# Side-chain replacements in a nanobody directed at ribosomal protein mL53

The target was mL53 from ray-finned fish (Actinopterygii), a protein of the large subunit of the mitochondrial ribosome. Its site combined a helix with neighbouring strands and loops.

Target sequence: MAASKKAGVVLKTVKQIIVQFCPFDNNARSAREFLSIVWSDRARSTNMNCEVITQVKHDRSEPTIDVMFVDGERLLMKGSNLTIKEILSALQSHCSAKDPQAKAGDKK

Starting nanobody sequence: QLQLVESGGGLVQAGGSLRLSCTASGSVFANGWFRQGPGKEREFVAYILLEDGNIYYADSVKGRFTISRDNAKNTLYLQMNSLKSEDTAVYYCAALDSSDFSTPVWGKGTRVTVSS

Structure prediction before any mutation:
């Protein structure tokens, strides 16, 4: 009975996430993993106003993850060479910078 | 593990129609159809994203094929009209599992043969 959960996915400071990808392509694995996490009930409960939008392509183009924060800042990640760990680390770093309470996710 | 079961393939004359079905054993985020013709690579036919309901078709089937889904039965359909010999292929159901998007799931396929 595994109970390992990621506690650091908090979308409080995030206004919108757009994931552009070819949903069945091998290069979209980490983008698909990211969608699975941010679309979860746990993640959505941290900010019910955060829009998660998919833009589907069929041309084998590289996936992109475009995060708009509530303060207007934007984080764009190109996902074909990023692991899920790297994507979440970048997101968490930006979220922590905007929300002092997010420091709890930095516990090691 | 999510499982997909296709049915509805068969032999049909050009200009005819067939309806393919695919039942999923669990919740899906995306569900669609691909096909592989003789000597060809597997190619996209149509798929639907369940969260926003958006539907996408390959250009070669637009206006002839209609994808639809019965969410209560967890079943995906492909209505194929005005069939042509170039539509001859094994048709594969594909899905992204709602609980694990990391690896797409594929059915075993159902054969469609369009005779002239």
């Amino acid at each position: 009975m595994a109970a390992s959960k990621k506690a650091g996915v908090v979308l409080k400071t995030v206004k919108q996430i757009i994931v552009q990808f070819c949903p069945f392509d091998n290069n979209a694995r980490s983008a698909r993993e990211f969608l699975s996490i941010v679309w979860s009930d746990r993640a959505r409960s941290t900010n019910m106003n955060c829009e998660v939008i998919t833009q589907v392509k069929h041309d084998r183009s590289e996936p992109t993850i475009d995060v708009m924060f509530v303060d207007g800042e934007r984080l764009l990640m190109k996902g074909s060479n990023l692991t899920i760990k790297e994507i979440l680390s970048a997101l968490q770093s930006h979220c922590s910078a905007k929300d002092p309470q997010a420091k709890a996710g930095d516990k090691k | 593990q999510l499982q997909l079961v296709e049915s509805g393939g068969g032999l049909v004359q050009a200009g005819g129609s067939l309806r393919l079905s695919c039942t999923a054993s669990g919740s899906v985020f995306a569900n669609g159809w691909f096909r592989q013709g003789p000597g060809k690579e597997r190619e996209f036919v149509a798929y639907i994203l369940l969260e926003d309901g958006n539907i996408y078709y390959a250009d070669s089937v637009k206006g002839r094929f209609t994808i639809s889904r019965d969410n209560a039965k967890n079943t995906l359909y492909l209505q194929m009209n005005s069939l042509k010999s170039e539509d001859t292929a094994v048709y594969y159901c594909a899905a992204l599992d709602s609980s694990d998007f990391s690896t797409p799931v594929w059915g075993k396929g159902t054969r469609v043969t369009v005779s002239s």

All structures and binding outcomes reported here were computed rather than measured. Residues are numbered sequentially along each chain, without an antibody scheme.

In the starting model, the target's loop residue F24 lay among binder residues F34, Y47, A94, L96 and P104. The binder's third complementarity-determining region (CDR3) met the target helix around R32, while binder Y47, L49 and Y56 covered the target's strand residue V56. At each step, a script made replacements in the best design so far, termed the template.

## 1. E51T and S99Y

E51T in CDR2 and S99Y in CDR3 made no appreciable difference to predicted binding. E51 had rested against target W39 and hydrogen-bonded to it, whereas the shorter threonine found no lasting partner. Position 99 made no steady contact in either form. The hydrogen bond therefore seemed dispensable, and the starting design remained the template.

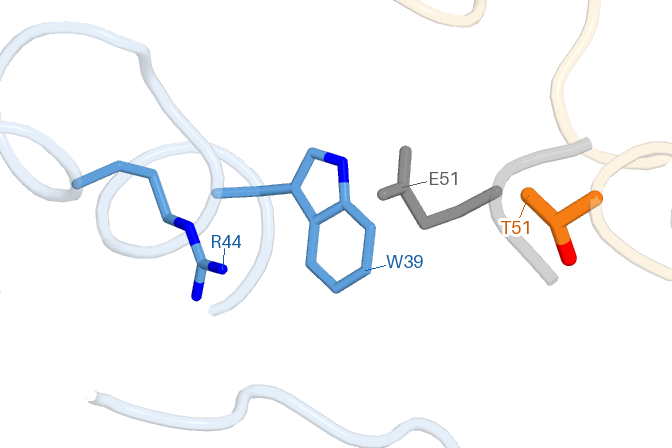
E51T beside target W39 and R44, with the old side chain in gray, the new one in orange and target residues in blue. Dashes in these pictures mark polar contacts in a single prediction; some don't hold up in repeat predictions, and the text doesn't count them.

## 2. A94V

A94V, at the base of CDR3, was predicted to be affinity-neutral. Both alanine and valine lay against target F24, suggesting room for a slightly larger nonpolar group but little benefit from it. The replacement was not retained.

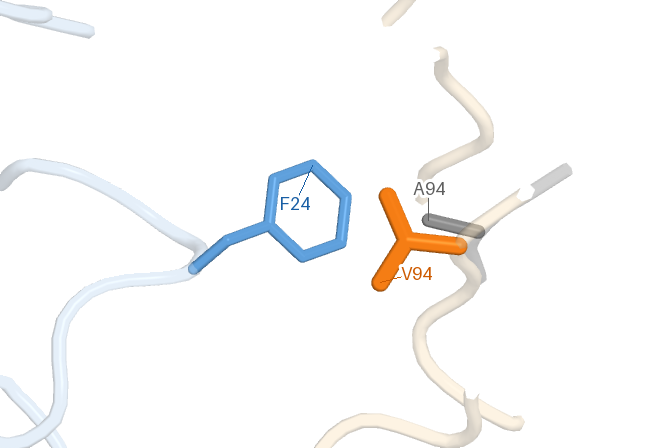
A94V beside target F24.

## 3. F29W and P104I

As a result of F29W in CDR1 and P104I in CDR3, predicted affinity increased. F29 had touched only W39 of the target, but the larger indole also reached F21, T54 and V56, spanning helix and strands. I104 preserved proline's contacts with target F24 and R32, and binder F101 gained one with target W39. Wider nonpolar coverage at position 29 offered a plausible explanation, although neither replacement was tested alone. Both entered the template.

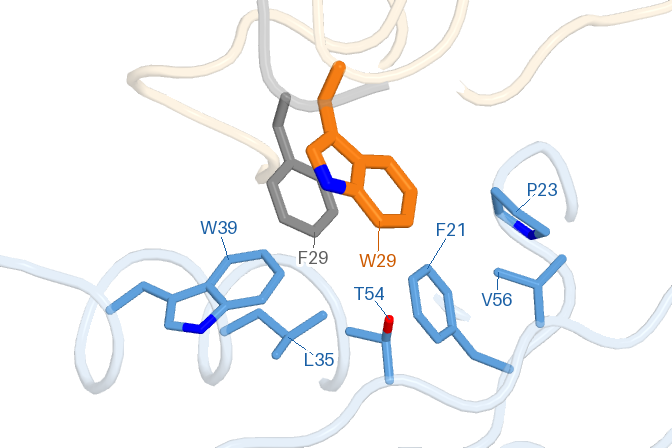
F29W among target F21, W39, T54 and V56.

## 4. G32S, F101Y and I104T

The computed effect of G32S, F101Y and I104T on binding was strongly negative. Binder S32, just after CDR1, acquired a contact with target F24. In CDR3, Y101 lost phenylalanine's contacts with target L35 and W39 and its backbone hydrogen bond to S36, while T104 kept target F24 but released R32. Adding hydroxyl groups to a largely nonpolar interface may have been costly, but their effects could not be separated. None was kept.

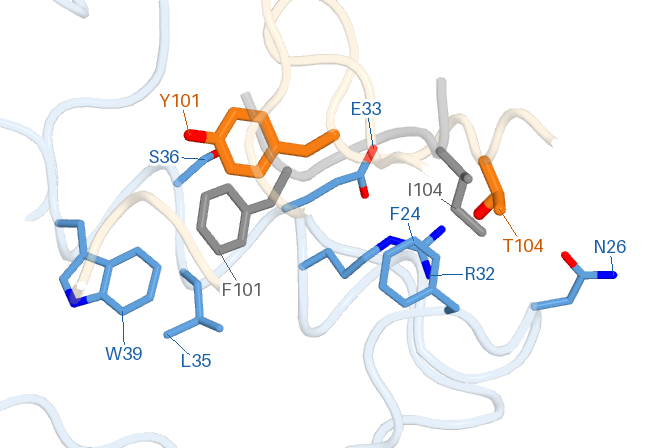
F101Y and I104T near target F24, R32, L35, S36 and W39.

## 5. L96I and F101L

Set against the template, the variant with L96I and F101L in CDR3 was a weaker predicted binder. I96 still met target F24 and R32 but no longer P23. L101 lay against target R32, E33 and S36, without the former contacts to L35 and W39 or the hydrogen bond to S36. Either replacement could have altered how the loop sat, and the template was unchanged.

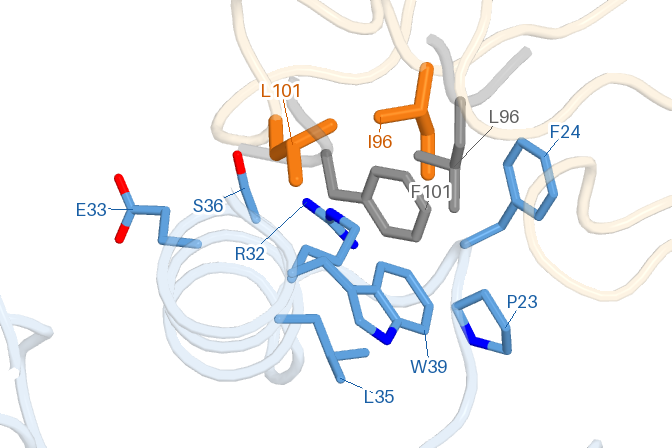
L96I and F101L with target P23, F24, R32, L35 and W39.

## 6. E51F

E51F made the nanobody bind worse in the prediction and was set aside. Glutamate had only grazed target T54, whereas phenylalanine engaged L35, W39 and T54. However, binder W29 lost its own contacts with target W39 and T54, and binder F101 lost its hydrogen bond to target S36. In this template, the rings at positions 29 and 51 may have competed for one surface.

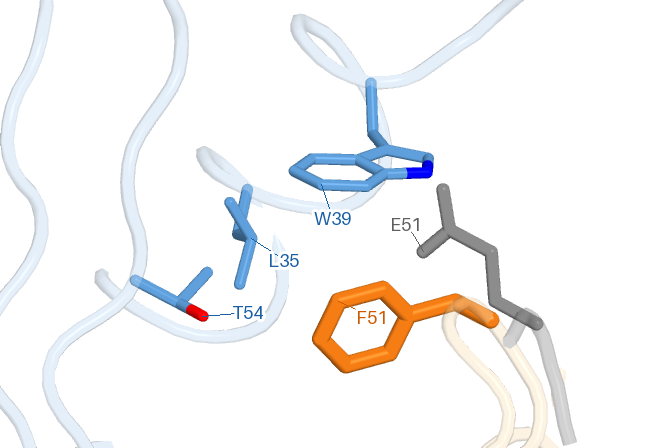
E51F near target L35, W39 and T54, with the old binder superimposed on the new pose.

## 7. A95Q and F101Q

The CDR3 pair A95Q and F101Q was predicted to be strongly affinity-reducing. Position 95 remained at the fringe of target F24. Q101 hydrogen-bonded to target R32 and S36 but gave up the nonpolar contacts with L35 and W39, and the binder shifted on the target. An amide appeared a poor substitute for the ring, although A95Q may have contributed. Both were discarded.

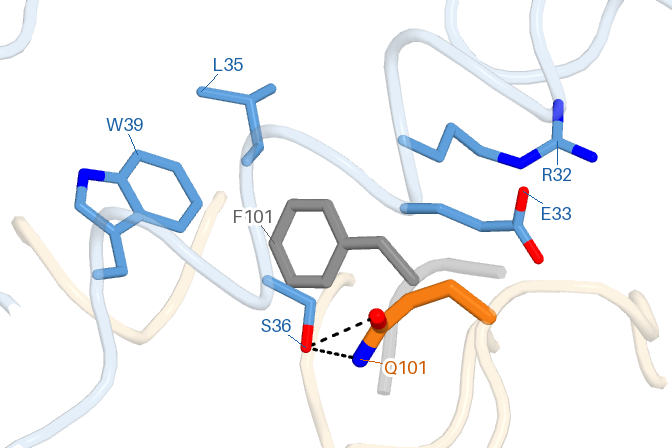
F101Q beside target R32, L35, S36 and W39.

## 8. A95M and F101Y

With A95M and F101Y, computed affinity fell sharply, and the template stood. Methionine, like alanine, scarcely reached target F24. Y101 again lost target L35 and W39 and the hydrogen bond to S36, while binder I104 parted from target R32. The resemblance to step 4 suggested that the tyrosine hydroxyl was poorly accommodated, although neither step isolated it.

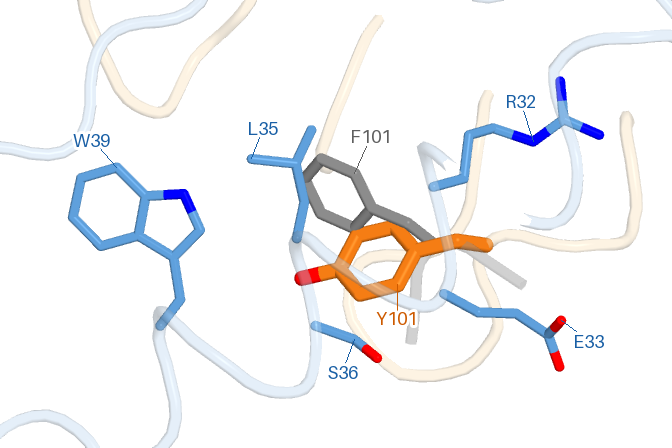
F101Y beside target R32, L35, S36 and W39.

## 9. F101E

The predicted effect of F101E alone was strongly negative, and it was not adopted. Phenylalanine's contacts with target R32, L35 and W39 disappeared along with its backbone hydrogen bonds, leaving only a marginal approach to target E33. A carboxylate is costly to bury and may also have been repelled by E33, so this position appeared to need a nonpolar side chain.

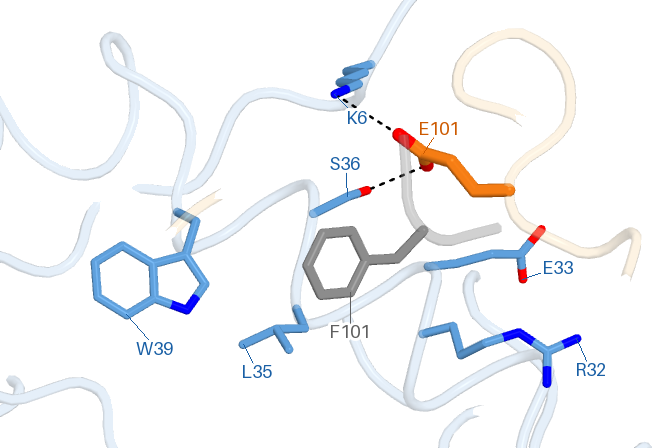
F101E with target R32, E33, L35 and W39.

## 10. L96F

Compared with the template, the L96F variant was a much weaker binder in the model. Phenylalanine touched the same target residues as leucine, namely P23, F24 and R32, so the local contacts did not explain the loss. Binder W29 did lose target W39 and T54, perhaps because the added bulk disturbed neighbouring packing. Leucine was retained.

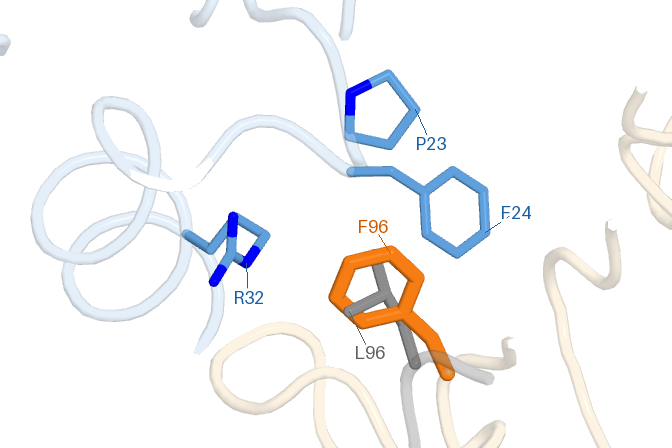
L96F against target P23, F24 and R32.

## 11. F101L

F101L was predicted to make the nanobody bind better, and it joined the template. Leucine reproduced phenylalanine's contacts with target R32, L35 and W39 and its backbone hydrogen bonds to R32 and S36. The contacts thus left the gain unexplained, although a smaller, more flexible hydrophobe may have fitted the helix more easily. Because the variant in step 5 differed from this one only by L96I, that earlier loss could now be traced to isoleucine.

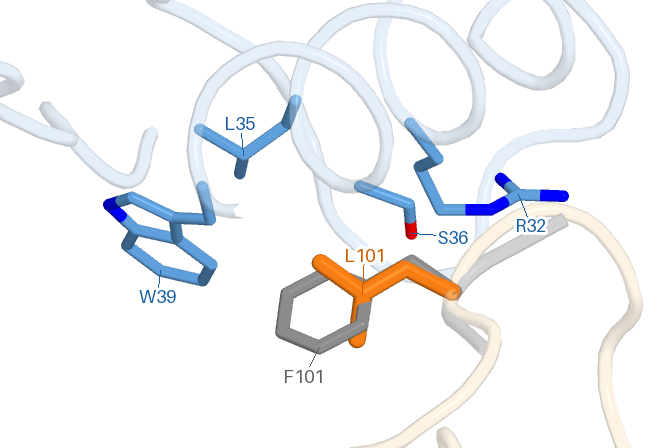
F101L against target R32, L35, S36 and W39.

## 12. N31I

N31I, in CDR1, was classed as affinity-reducing by the prediction. Neither asparagine nor isoleucine did more than brush target F24, and binder Y47 exchanged its hydrogen bond to target H58 for one to the K57 backbone. These small differences gave no clear cause. The template stayed as it was.

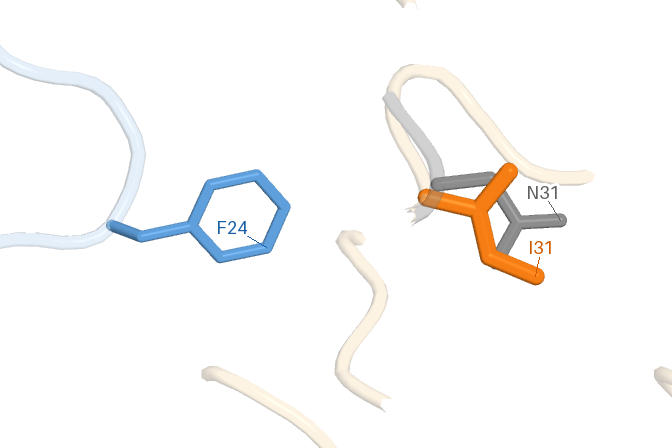
N31I near target F24.

## 13. L49W

Following L49W in CDR2, predicted affinity decreased greatly. Leucine had touched only target V56, whereas tryptophan also reached F21, P23 and T54 and hydrogen-bonded to the last. Meanwhile, binder W29 lost target F21 and T54, and binder Y47 again switched its hydrogen bond from target H58 to K57. The new indole seemingly gained its contacts by displacing a well-placed neighbour, and it was not kept.

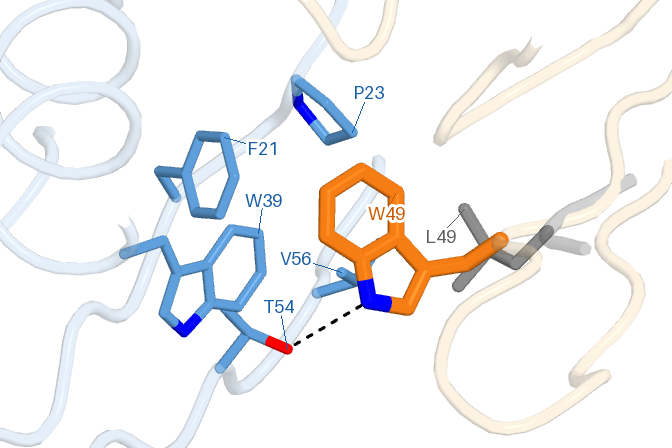
L49W among target F21, P23, T54 and V56.

## 14. N31I and L96I

The combined effect of N31I and L96I on modelled binding was negative. I31 remained marginal to target F24, and I96 again lost target P23, possibly because branching close to the backbone changed its reach. Binder L49 and L101 also lost target V56 and L35, respectively. Each replacement had already been unfavourable, and the pair was discarded.

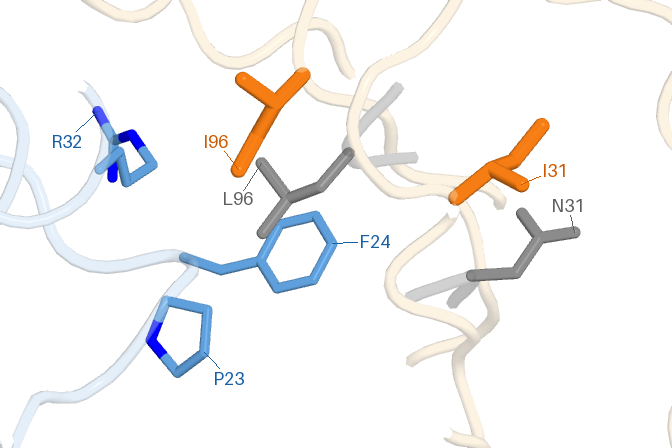
N31I and L96I near target P23, F24 and R32.

## 15. W29N

Relative to the template, the W29N variant was a far weaker predicted binder. Tryptophan had covered target F21, W39 and T54, but with asparagine the binder could not be placed reliably, so no new contacts could be assigned. A small polar amide presumably could not replace the broad indole surface. W29 was retained.

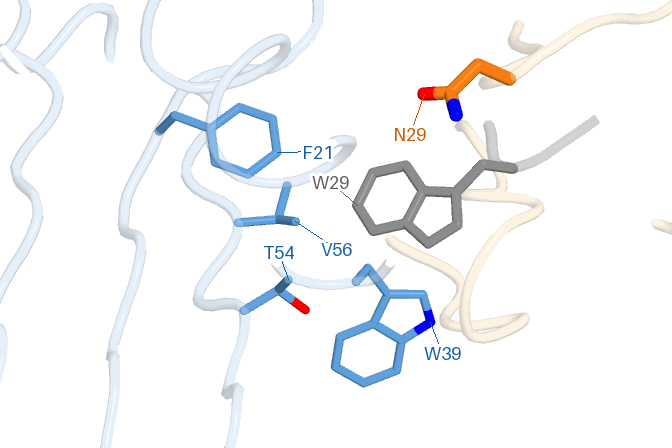
W29N with target F21, W39, T54 and V56.

## 16. A94G, A95F and L101K

Together, A94G, A95F and L101K were computed to be strongly affinity-reducing, and none was adopted. No dependable binding geometry emerged. In the template, A94 had contacted target F24, A95 had skirted it, and L101 had lain against target R32, L35 and W39. A positive charge beside R32, a missing methyl group or crowding at the base of CDR3 could each have contributed.

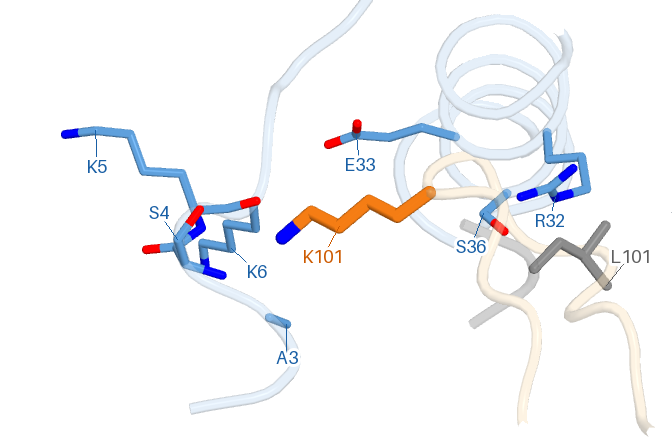
L101K near target R32, E33 and S36, with the variant superimposed on the earlier design's pose.

## 17. N31I, E51F and S102G

As a result of N31I, E51F and S102G, predicted affinity rose, and all three entered the template. F51 traded glutamate's hydrogen bond to target T54 for packing against L35, W39 and T54 and a backbone hydrogen bond with W39. In CDR3, G102 gave up serine's backbone hydrogen bond to target R32 and its contact with E33, while I31 stayed peripheral to target F24. The binder shifted, and its W29 moved from target W39 and T54 to R32 and L35.

N31I and E51F had each been unfavourable alone in earlier templates. Glycine may have loosened CDR3 enough for W29 and F51 to share the surface, but S102G was never tested separately, so the gain could be assigned only to the combination.

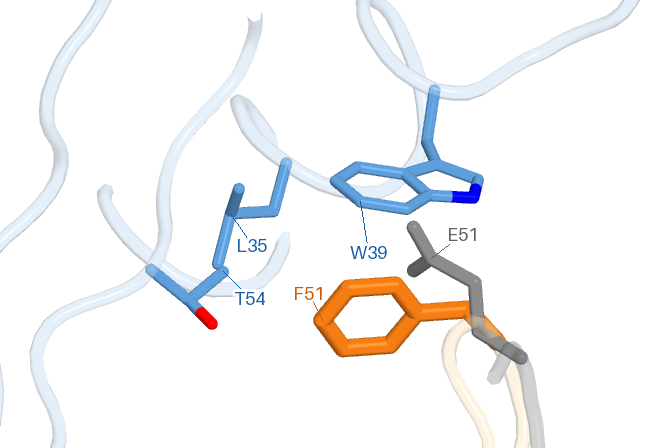
E51F beside target L35, W39 and T54, with the old binder superimposed on the new pose.

## 18. Y47V and A94V

The predicted effect of Y47V and A94V was roughly neutral, and neither was kept. At position 47, just before CDR2, valine still touched target F24 but lost P23 and H58, including the hydrogen bond to H58. V94 met target F24 as alanine had. Gains elsewhere may have compensated, since binder L49 regained target V56 and binder Y56 hydrogen-bonded to the backbone of target T54.

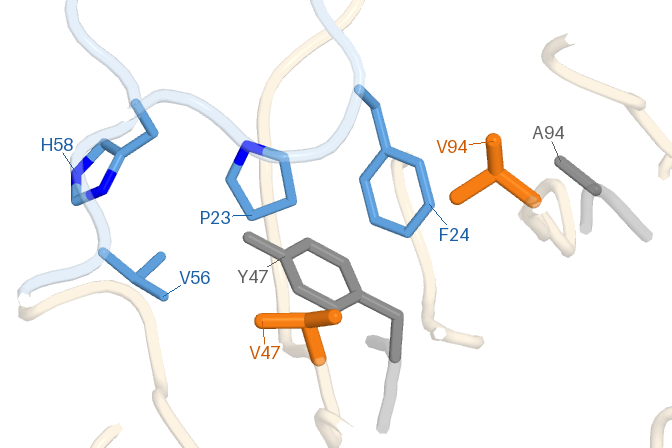
Y47V and A94V with target P23, F24, V56 and H58.

## 19. D52V and Y56H

Set against the template, the variant carrying D52V and Y56H, in and just after CDR2, was predicted to be a weaker binder. V52 stayed against target W39 but could not supply aspartate's hydrogen bond to T54. The smaller H56 kept target V56 but lost H58. Either loss might have accounted for the decline, and both replacements were discarded.

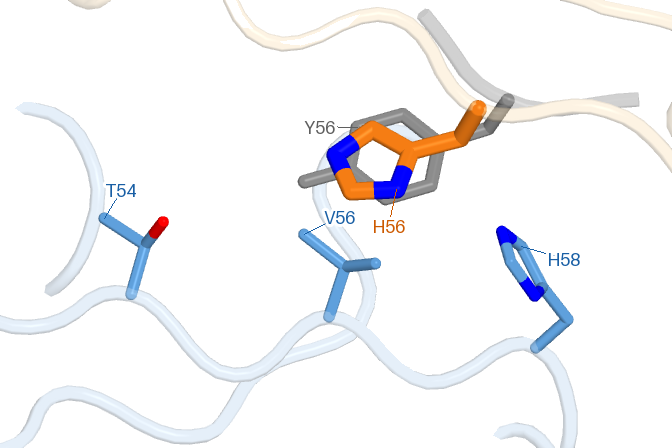
Y56H near target T54, V56 and H58.

## The final design and the preferences of the site

The best design was that of step 17, carrying F29W, N31I, E51F, F101L, S102G and P104I. It was predicted to bind far better than the starting nanobody, and its interface was modelled with confidence.

Final sequence: QLQLVESGGGLVQAGGSLRLSCTASGSVWAIGWFRQGPGKEREFVAYILLFDGNIYYADSVKGRFTISRDNAKNTLYLQMNSLKSEDTAVYYCAALDSSDLGTIVWGKGTRVTVSS

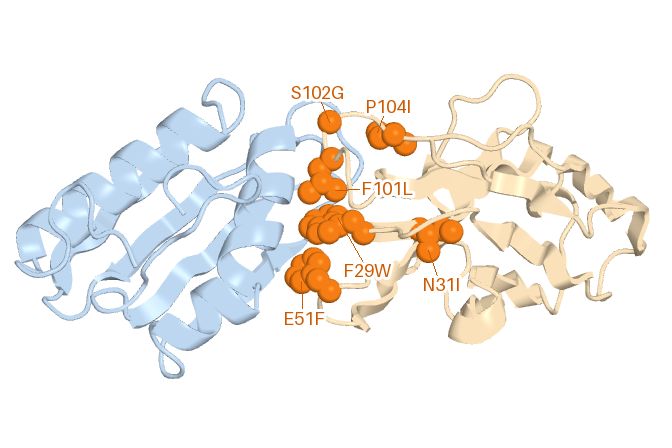
The final complex, with the target in pale blue, the binder in pale orange and side chains that differ from the start as orange spheres.

The predictions favoured a mainly nonpolar interface built around two patches. Target F24 was enclosed by binder A30, F34, Y47, A94, L96 and I104. Here leucine suited position 96 better than isoleucine or phenylalanine, while valine was tolerated at 94, alone or with valine at 47. Target F21, L35 and W39 were best covered by tryptophan at binder position 29 together with phenylalanine at 51, although the latter was favoured only alongside I31 and G102.

Against the target helix, binder position 101 preferred leucine, then phenylalanine, with its backbone hydrogen-bonded to target R32. At the rim, the models supported keeping binder D52 and Y56, and showed a salt bridge from binder E41 to target R60 whose value went untested. The predictions argued against polar or charged side chains at 101, a small polar residue at 29, and bulky rings at 49 or 96, where extra size appeared to come at the expense of W29.